The target was a 4-vinyl reductase (4VR) domain-containing protein from Chloroflexota.

Target sequence: MSEIVSEPQATAKAFRTFLLGLDDVIGAHGTAMLLRRAGIAQYIGNYPPSTEERNGYLLRYFSRVILEMFDIYGAMGARAIMQRVGRAQASRGLEESASLVIFARAAMKLMPIQQRVAMVLERSGRALQDQIDVVVRTSKNQDHFFVEMQHCPYCIDWKHTAPVCFAMIGFLHRVLQRATGGTETIEEIECCAQGAAVCKYRITLNPE

Starting nanobody, numbered sequentially rather than by an antibody scheme: EVQLVESGGGLVQAGGSLRLSCVASGINLSNHWIAWYRQPPGNERDWVATIWGGITNYADSVKGRFTVSRDNAKNTLYLQMNSLEPEDTATYYCWDYEREIWGQGTLVTVSS

This is the structural model for those sequences.
Amino acid sequence: MSEIVSEPQATAKAFRTFLLGLDDVIGAHGTAMLLRRAGIAQYIGNYPPSTEERNGYLLRYFSRVILEMFDIYGAMGARAIMQRVGRAQASRGLEESASLVIFARAAMKLMPIQQRVAMVLERSGRALQDQIDVVVRTSKNQDHFFVEMQHCPYCIDWKHTAPVCFAMIGFLHRVLQRATGGTETIEEIECCAQGAAVCKYRITLNPE
Amino acid sequence: EVQLVESGGGLVQAGGSLRLSCVASGINLSNHWIAWYRQPPGNERDWVATIWGGITNYADSVKGRFTVSRDNAKNTLYLQMNSLEPEDTATYYCWDYEREIWGQGTLVTVSS
Repeated sequence: MSEIVSEPQATAKAFRTFLLGLDDVIGAHGTAMLLRRAGIAQYIGNYPPSTEERNGYLLRYFSRVILEMFDIYGAMGARAIMQRVGRAQASRGLEESASLVIFARAAMKLMPIQQRVAMVLERSGRALQDQIDVVVRTSKNQDHFFVEMQHCPYCIDWKHTAPVCFAMIGFLHRVLQRATGGTETIEEIECCAQGAAVCKYRITLNPE
Repeated sequence: EVQLVESGGGLVQAGGSLRLSCVASGINLSNHWIAWYRQPPGNERDWVATIWGGITNYADSVKGRFTVSRDNAKNTLYLQMNSLEPEDTATYYCWDYEREIWGQGTLVTVSS
């Protein structure tokens, strides 16, 4: 009847995809080191199944791993690694979800780029909300598109002086790749790690 | 076999209105990304409008004049076209993203 609200969680599949994304970029031994430092060593050699269950896969596990990554590799290293991890998460998600393979169709090329981007962001936001306990909103003005996230897994429960959600930037670049040809600029302009209410990403389309 | 069939086209005077239908068979459109395109005589096919998950989007040239809607019970997509102009003259097609299929088209002619 009533549901007890617990900490925000991801599905087993979403957390598995994050761990596999780490493996793709820094290898299984690198991932294992981060899991030990983050206090979740129980997942070493025991990744979650590819299922939709929310069985204790807390969003703070994502941010704890990223915090340890900043500690080991520094901000520049963490930025580089996490952008690649975000791309890997998106690539794996696209391979496993037909609903995100929306730009293989020739007829889509007849649609203006502004509409293609709007649809990718809306569909990606819905897919994220299905897999992770986040609220995603998309919007635009004349010059930019925006994505806002509450309970962002990459910065939940930690503080930093600058934006830290580089994995989401990599994710967004990857899902937009076929819609734009990869020429967009993406910046995190508000981050919950800095005390903002949401993580907010600004996307600027470049001509051609 | 999966088919989309457009209907409702015809001759109409400038300023008039027309409602196009796109009836699907062999598939259920309720969660599909469906779009209207049009092809003016001698020109390339242009995007007109899209509906997906209750969200609609329109080309700038038709915004405010055209409205897309869906009747899930009849498995039918509609395009209500108001304030028609001669440049709206075209063959109108519906297109289903999920199955990558086009209808046969319905001709709309707008006279001055």

All structures and binding effects described here were computed, and none were measured.

## Mutant 1: W52→E + N57→L

The starting nanobody served as the first template, the best design so far. It had no reliable pose on the target, so W52 and N57, both in CDR2, had no known partners. For binding to the target, W52→E + N57→L was predicted to be detrimental. The mutant could not be placed reliably either, leaving no contacts to explain the loss.

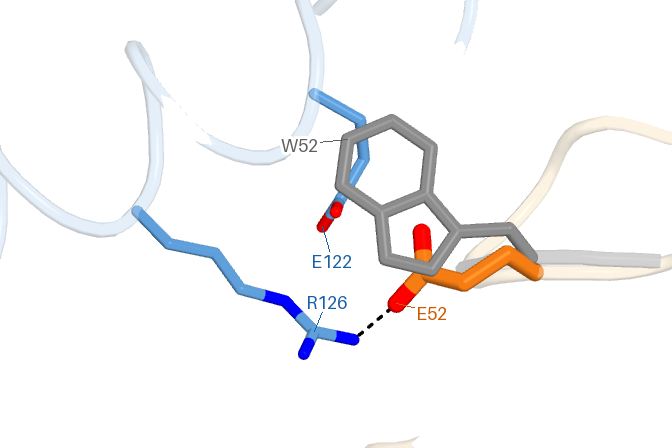
W52→E near target E122 and R126, with the old binder laid onto the new pose (old side chain gray, new one orange, target residues blue). Only one of the repeated predictions is pictured each time, with dashes for its possible hydrogen bonds; a bond that most other predictions lack is treated as absent in the text.

## Mutant 2: G53→S + Y97→F + E98→Y

This mutant changed G53 in CDR2 and Y97 and E98 in CDR3, none with established contacts. The computed result was weaker binding. Its pose remained uncertain, and the mutations could not be judged separately.

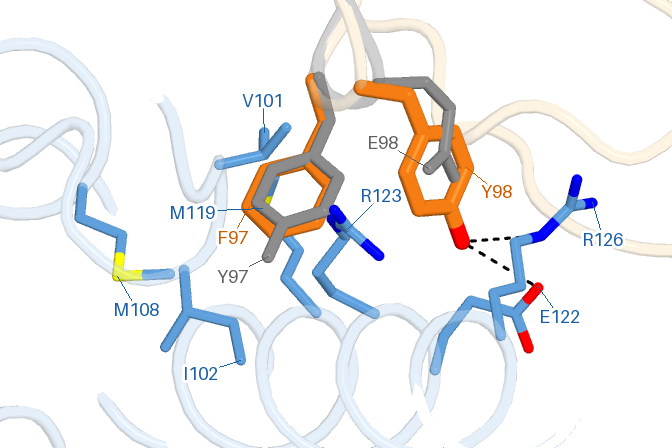
Y97→F + E98→Y near target I102, M119 and R123, with the old binder laid onto the new pose.

## Mutant 3: Y97→L

Here only Y97, still without known partners, was replaced. Y97→L rendered the nanobody more potent at binding in the prediction, and the mutant became the template. A defined pose emerged, in which L97 lay against target M111 and M119 and formed a main-chain hydrogen bond with target A104. Leucine, smaller than tyrosine and wholly nonpolar, probably fitted better against the methionines.

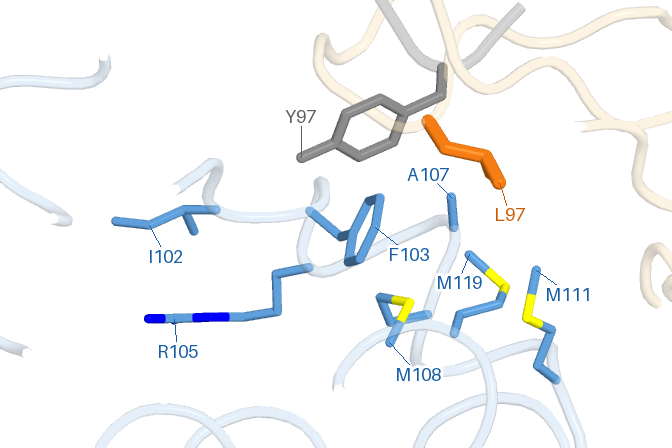
Y97→L among target F103, M108, M111 and M119.

## Mutant 4: I55→S + E98→F + R99→K

I55 in CDR2 had no persistent contact. In CDR3, E98 rested on target V101 and F103 and formed a salt bridge with target R123, while R99 grazed target A104. Predicted binding after these mutations was worse than that of the template. The pose became uncertain. Loss of the salt bridge may have contributed, but this mutant did not isolate it.

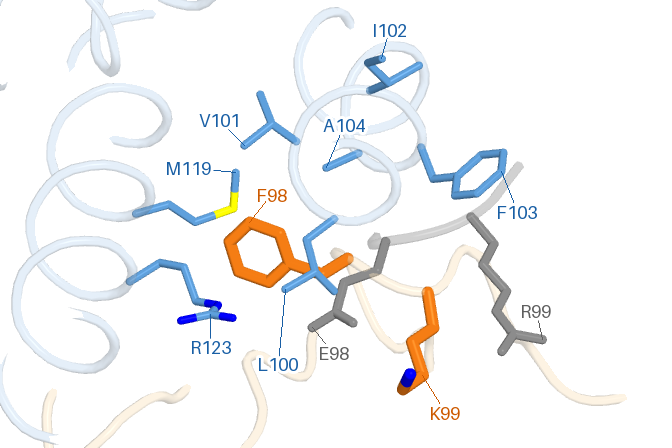
E98→F + R99→K near target V101, F103, A104 and R123.

## Mutant 5: G53→N

G53 made no lasting contact with the target. Adding G53→N was expected to make binding much weaker. No dependable pose remained, and lost contacts at this position could not account for that. Glycine may have allowed a CDR2 shape that suited this particular template.

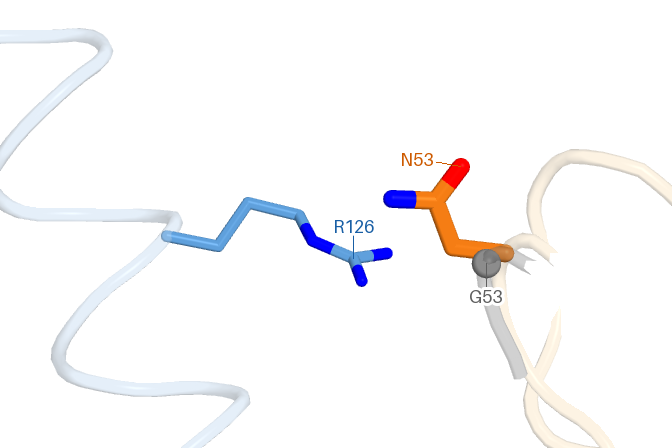
G53→N near target R126, with the mutant laid onto the template's pose.

## Mutant 6: W33→F + R99→Y

W33 in CDR1 lay against target F103, M119 and E122, whereas R99 only brushed target A104. For binding, W33→F + R99→Y was predicted to be strongly detrimental. The mutant had no reliable pose. The smaller ring at position 33 plausibly covered less of the target, although R99→Y could also have been responsible.

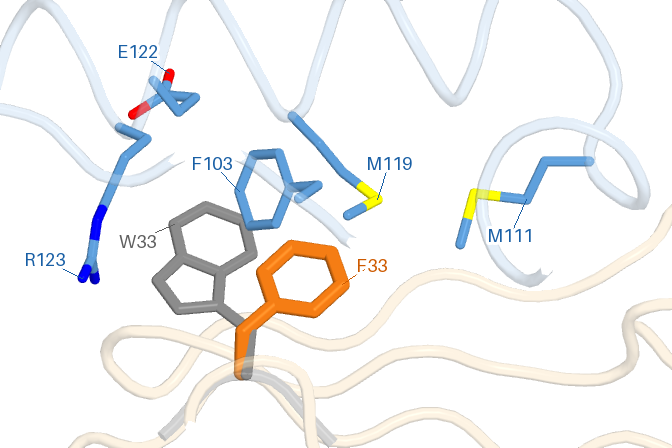
W33→F near target F103, M119 and E122, with the mutant laid onto the template's pose.

## Mutant 7: E98→F

This mutant changed only E98, the neighbor of target V101 and F103 and the charge partner of target R123. The computed outcome was far weaker binding. The pose was no longer well defined. Phenylalanine cannot form a salt bridge, and this template apparently relied on one.

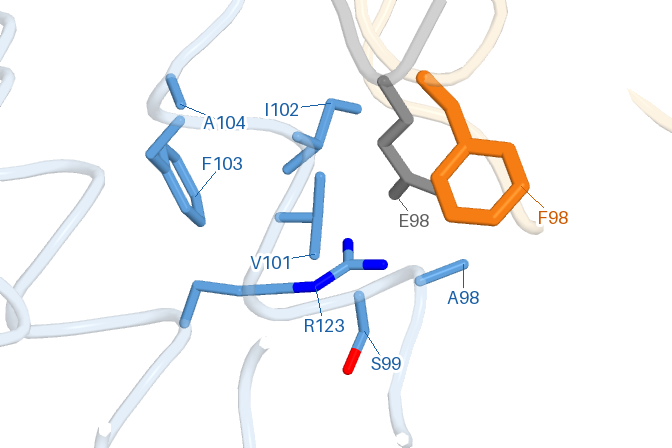
E98→F near target V101, F103 and R123.

## Mutant 8: E98→I

The same glutamate, paired with target R123, was next exchanged for a branched aliphatic residue. E98→I rendered the modelled nanobody much less potent at binding. Again there was no trustworthy pose. Similar results with two differently shaped nonpolar residues suggested that the missing charge mattered in this template.

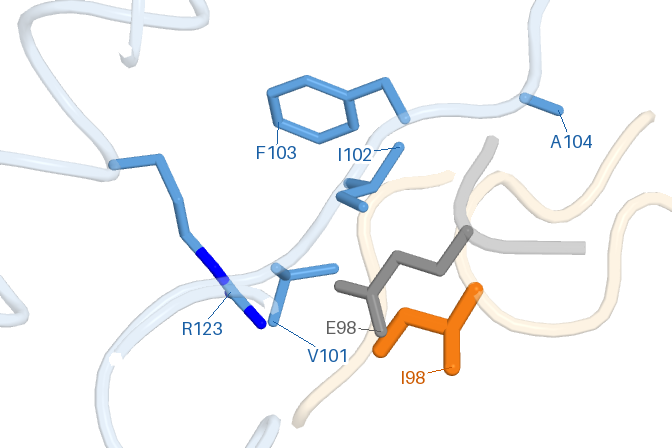
E98→I near target V101, F103 and R123, with the mutant laid onto the template's pose.

## Mutant 9: W52→Y

W52 leaned on the helical target residues E122 and R126. Predicted binding after W52→Y was on par with that of the template, which was retained. Y52 stayed against target R126 and hydrogen-bonded to it, perhaps offsetting the lost contact with target E122.

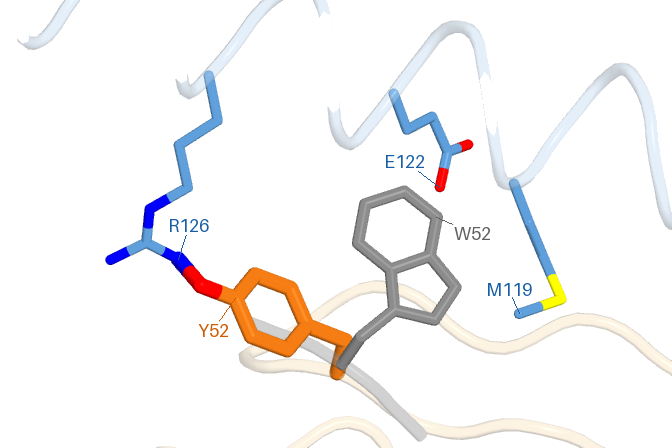
W52→Y beside target M119, E122 and R126.

## Mutant 10: W52→S + L97→I + E100→D

W52 touched target E122 and R126, L97 touched target M111 and M119 and bonded to the A104 backbone, and E100 in CDR3 rested on target A104. Adding these mutations was expected to make little difference to binding, so the template stood.

S52 hydrogen-bonded to target E122. The backbone bond at position 97 moved to target R105, which also engaged binder E98 and D100. Binder W95 traded target A106 for M108, binder W102 gained target A107, and binder E98 left target F103. The gains and losses seemed to cancel.

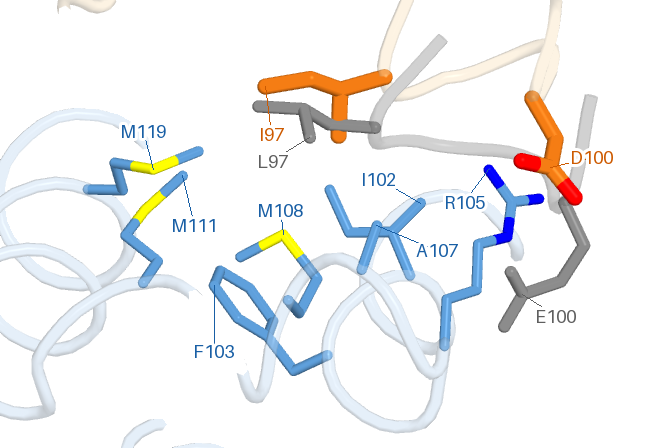
L97→I + E100→D near target R105, M108, M111 and M119.

## Mutant 11: W95→Y

W95 in CDR3 covered target A106, A107 and L110. For binding, W95→Y was predicted to be roughly neutral and was not kept. Y95 touched only target A107. Binder L97 and E100 lost their contacts with target A104, and binder E98 left target F103. The contacts did not explain why these losses cost so little.

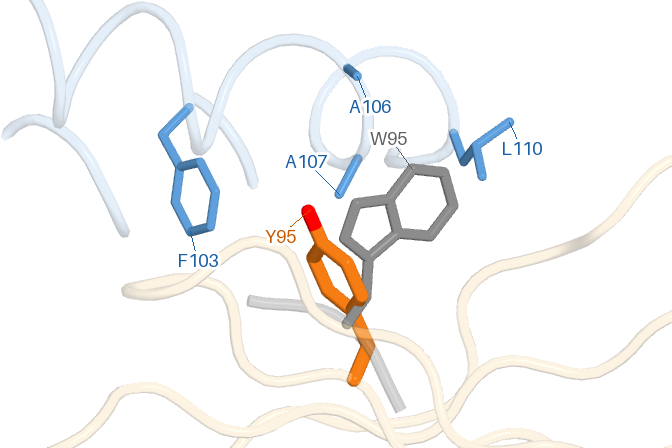
W95→Y beside target A106, A107 and L110.

## Mutant 12: W95→F

The same tryptophan, lying on target A106, A107 and L110, was changed to phenylalanine. The calculation gave weaker binding. No reliable pose was found. Tryptophan and tyrosine both carry a polar group that phenylalanine lacks, which may have mattered, although no hydrogen bond supported the idea.

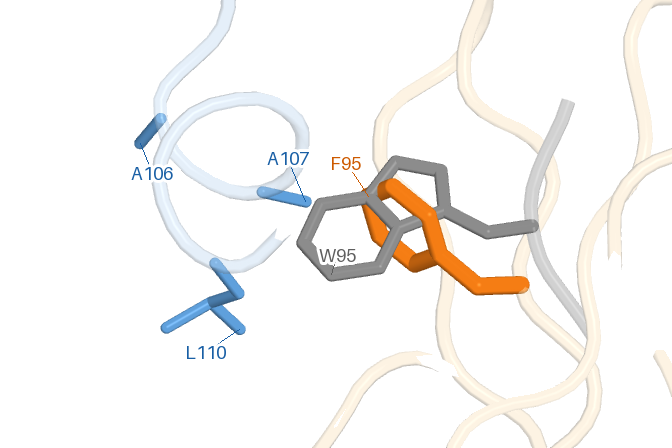
W95→F near target A106, A107 and L110.

## Mutant 13: N31→D + I55→S + E100→D

Neither N31 in CDR1 nor I55 in CDR2 contacted the target consistently, while E100 rested on target A104. Together the mutations rendered the nanobody more potent in predicted binding, and all were carried into the new template. D31 and S55 stayed out of steady contact, D100 kept target A104, and binder W95 lost target A106. These contacts offered no explanation for the gain, and no single mutation could be credited.

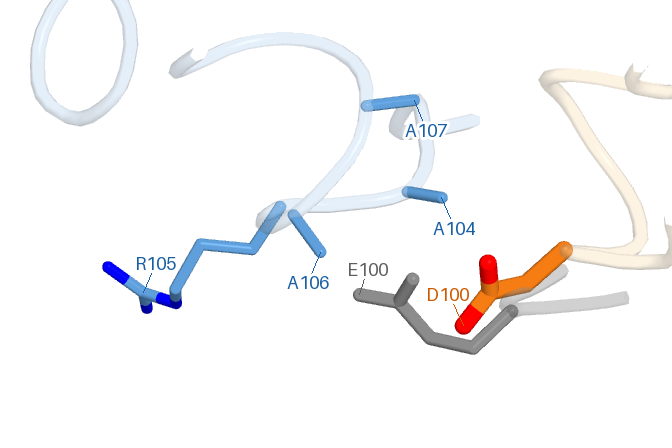
E100→D beside target A104, R105, A106 and A107.

## Mutant 14: W52→V

In the new template, W52 lay against target E122. Modelled binding after W52→V was far worse than that of the template. The pose became uncertain. Size alone seemed an unlikely cause, since serine had been tolerated in mutant 10. Unlike tryptophan, tyrosine and serine, valine has no side-chain hydrogen-bond donor to offer this charged patch.

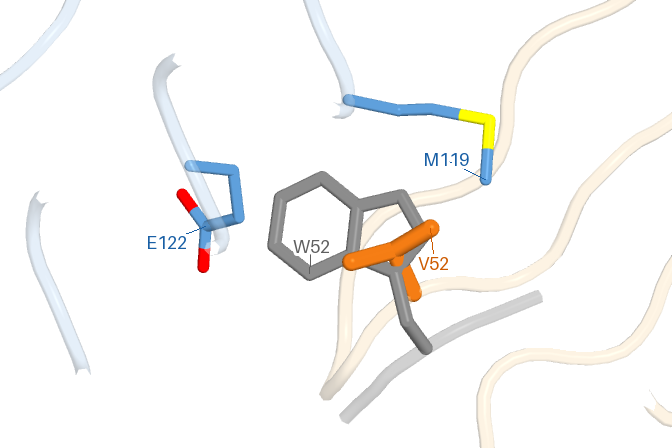
W52→V near target M119 and E122.

## Mutant 15: G53→N + E98→F + R99→K

G53 and R99 had no steady partners, and E98 still touched target V101 and F103 and paired with target R123. Adding these mutations was expected to leave binding about the same, and they were not kept.

N53 hydrogen-bonded to target E122, F98 lay on target I102 and made a backbone bond with target R105, and K99 grazed that arginine. Binder W52 gained target A118 and M119, binder W95 traded target L110 for R105, and binder L97 lost target A104 and M111. The rearrangement apparently accommodated two mutations that had each been very costly in the previous template.

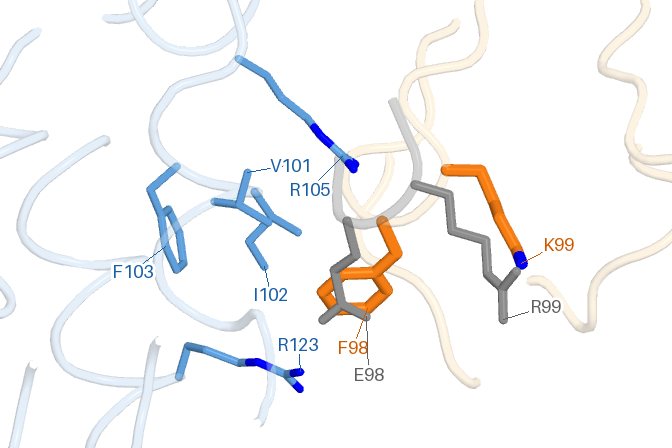
E98→F + R99→K near target I102, R105 and R123.

## Mutant 16: E98→F

E98, with its salt bridge to target R123, was now replaced alone in this template. For binding, E98→F was predicted to be about neutral, and the glutamate stayed.

F98 lay against target I102 and R123 and made a backbone bond with target R105. Binder L97 exchanged target A104 and M111 for I102 and R105, and binder W95 moved from target L110 to M108. The new packing probably compensated for the salt bridge. Comparison with mutant 7 showed how much one mutation's predicted effect could depend on the surrounding sequence.

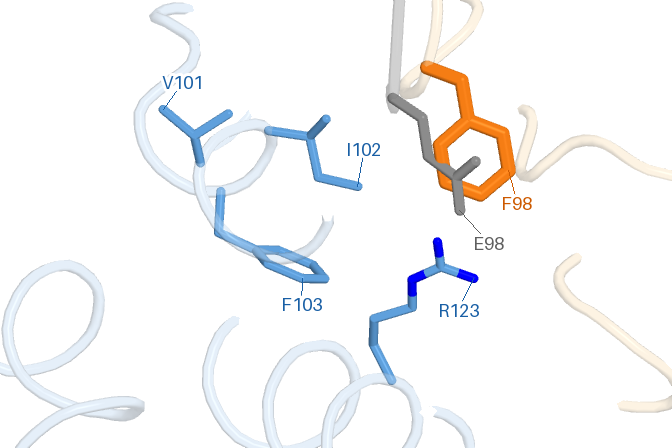
E98→F among target V101, I102, F103 and R123.

## Mutant 17: T50→I + W95→Y

T50 in CDR2 touched target M119, and W95 covered target A107 and L110. The computed result was much tighter binding, and this mutant became the template.

I50 reached both target M111 and M119, while Y95 kept only target A107. Binder W52 gained target Q115 and M119, binder W33 shifted from target F103 to I102, and binder L97 lost target A104 and M119. Replacing a hydroxyl with more hydrocarbon at position 50 probably suited the methionine patch. W95→Y alone had been neutral in an earlier template, but T50→I was never tested alone, so the gain belonged to the pair.

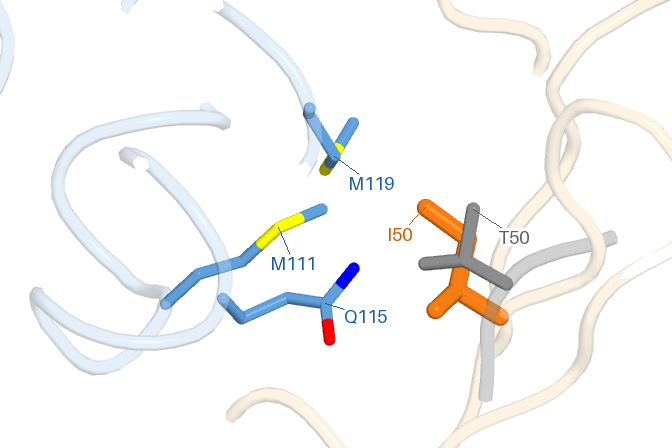
T50→I beside target M111, Q115 and M119.

## Mutant 18: D100→E

D100 now rested against R105, in a target loop. D100→E rendered the nanobody far less potent in predicted binding. E100 kept that contact and even formed a salt bridge with target R105, but binder W52 lost its contact with target Q115 and its hydrogen bond to target E122. The longer side chain may have shifted the nanobody, gaining a charge pair at the expense of CDR2.

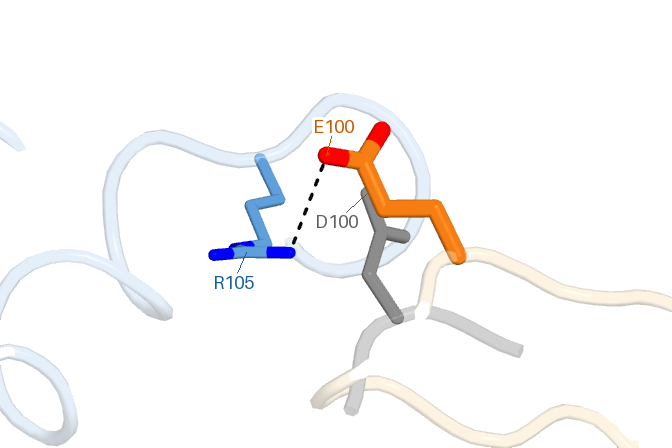
D100→E beside target R105.

## The resulting design

Mutant 17 was the best design overall, carrying N31→D, T50→I, I55→S, W95→Y, Y97→L and E100→D. It had a confidently modelled interface and far better predicted binding than the starting nanobody.

Final sequence: EVQLVESGGGLVQAGGSLRLSCVASGINLSDHWIAWYRQPPGNERDWVAIIWGGSTNYADSVKGRFTVSRDNAKNTLYLQMNSLEPEDTATYYCYDLERDIWGQGTLVTVSS

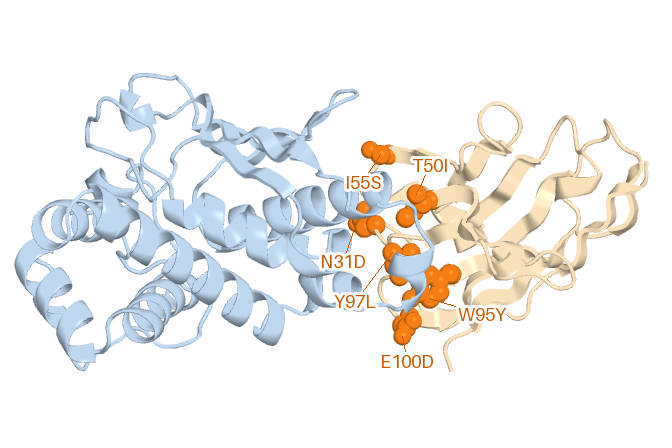
The whole final complex, with the target pale blue, the binder pale orange and side chains that differ from the start as orange spheres.

## What the target wanted from a binder

The predictions favored nonpolar cover for the target's methionines, with binder I50 on M111 and M119 and binder L97 on M108. Binder W33 spanned target I102, M119, E122 and R123. The framework contributed too, although it was never varied. Binder W47 lay on target M111, P112 and Q115, while binder Y37 touched target L110 and hydrogen-bonded to the A107 backbone. Binder Y95 and W102 also covered target A107.

Around this patch, the predictions favored polar partners. Binder position 52 did best with a hydrogen-bond donor, and W52 bonded to target E122 while covering target Q115 and M119. Binder N57 bonded to target Q115. Binder E98 paired with target R123 and, like L97, made a backbone bond with target R105, beside which the short D100 was preferred.

The predictions disfavored valine at binder position 52, phenylalanine at 95, W33→F combined with R99→Y and, in the final design, glutamate at 100. Replacing G53 or E98 was tolerated in one template and very costly in another, and never improved predicted binding.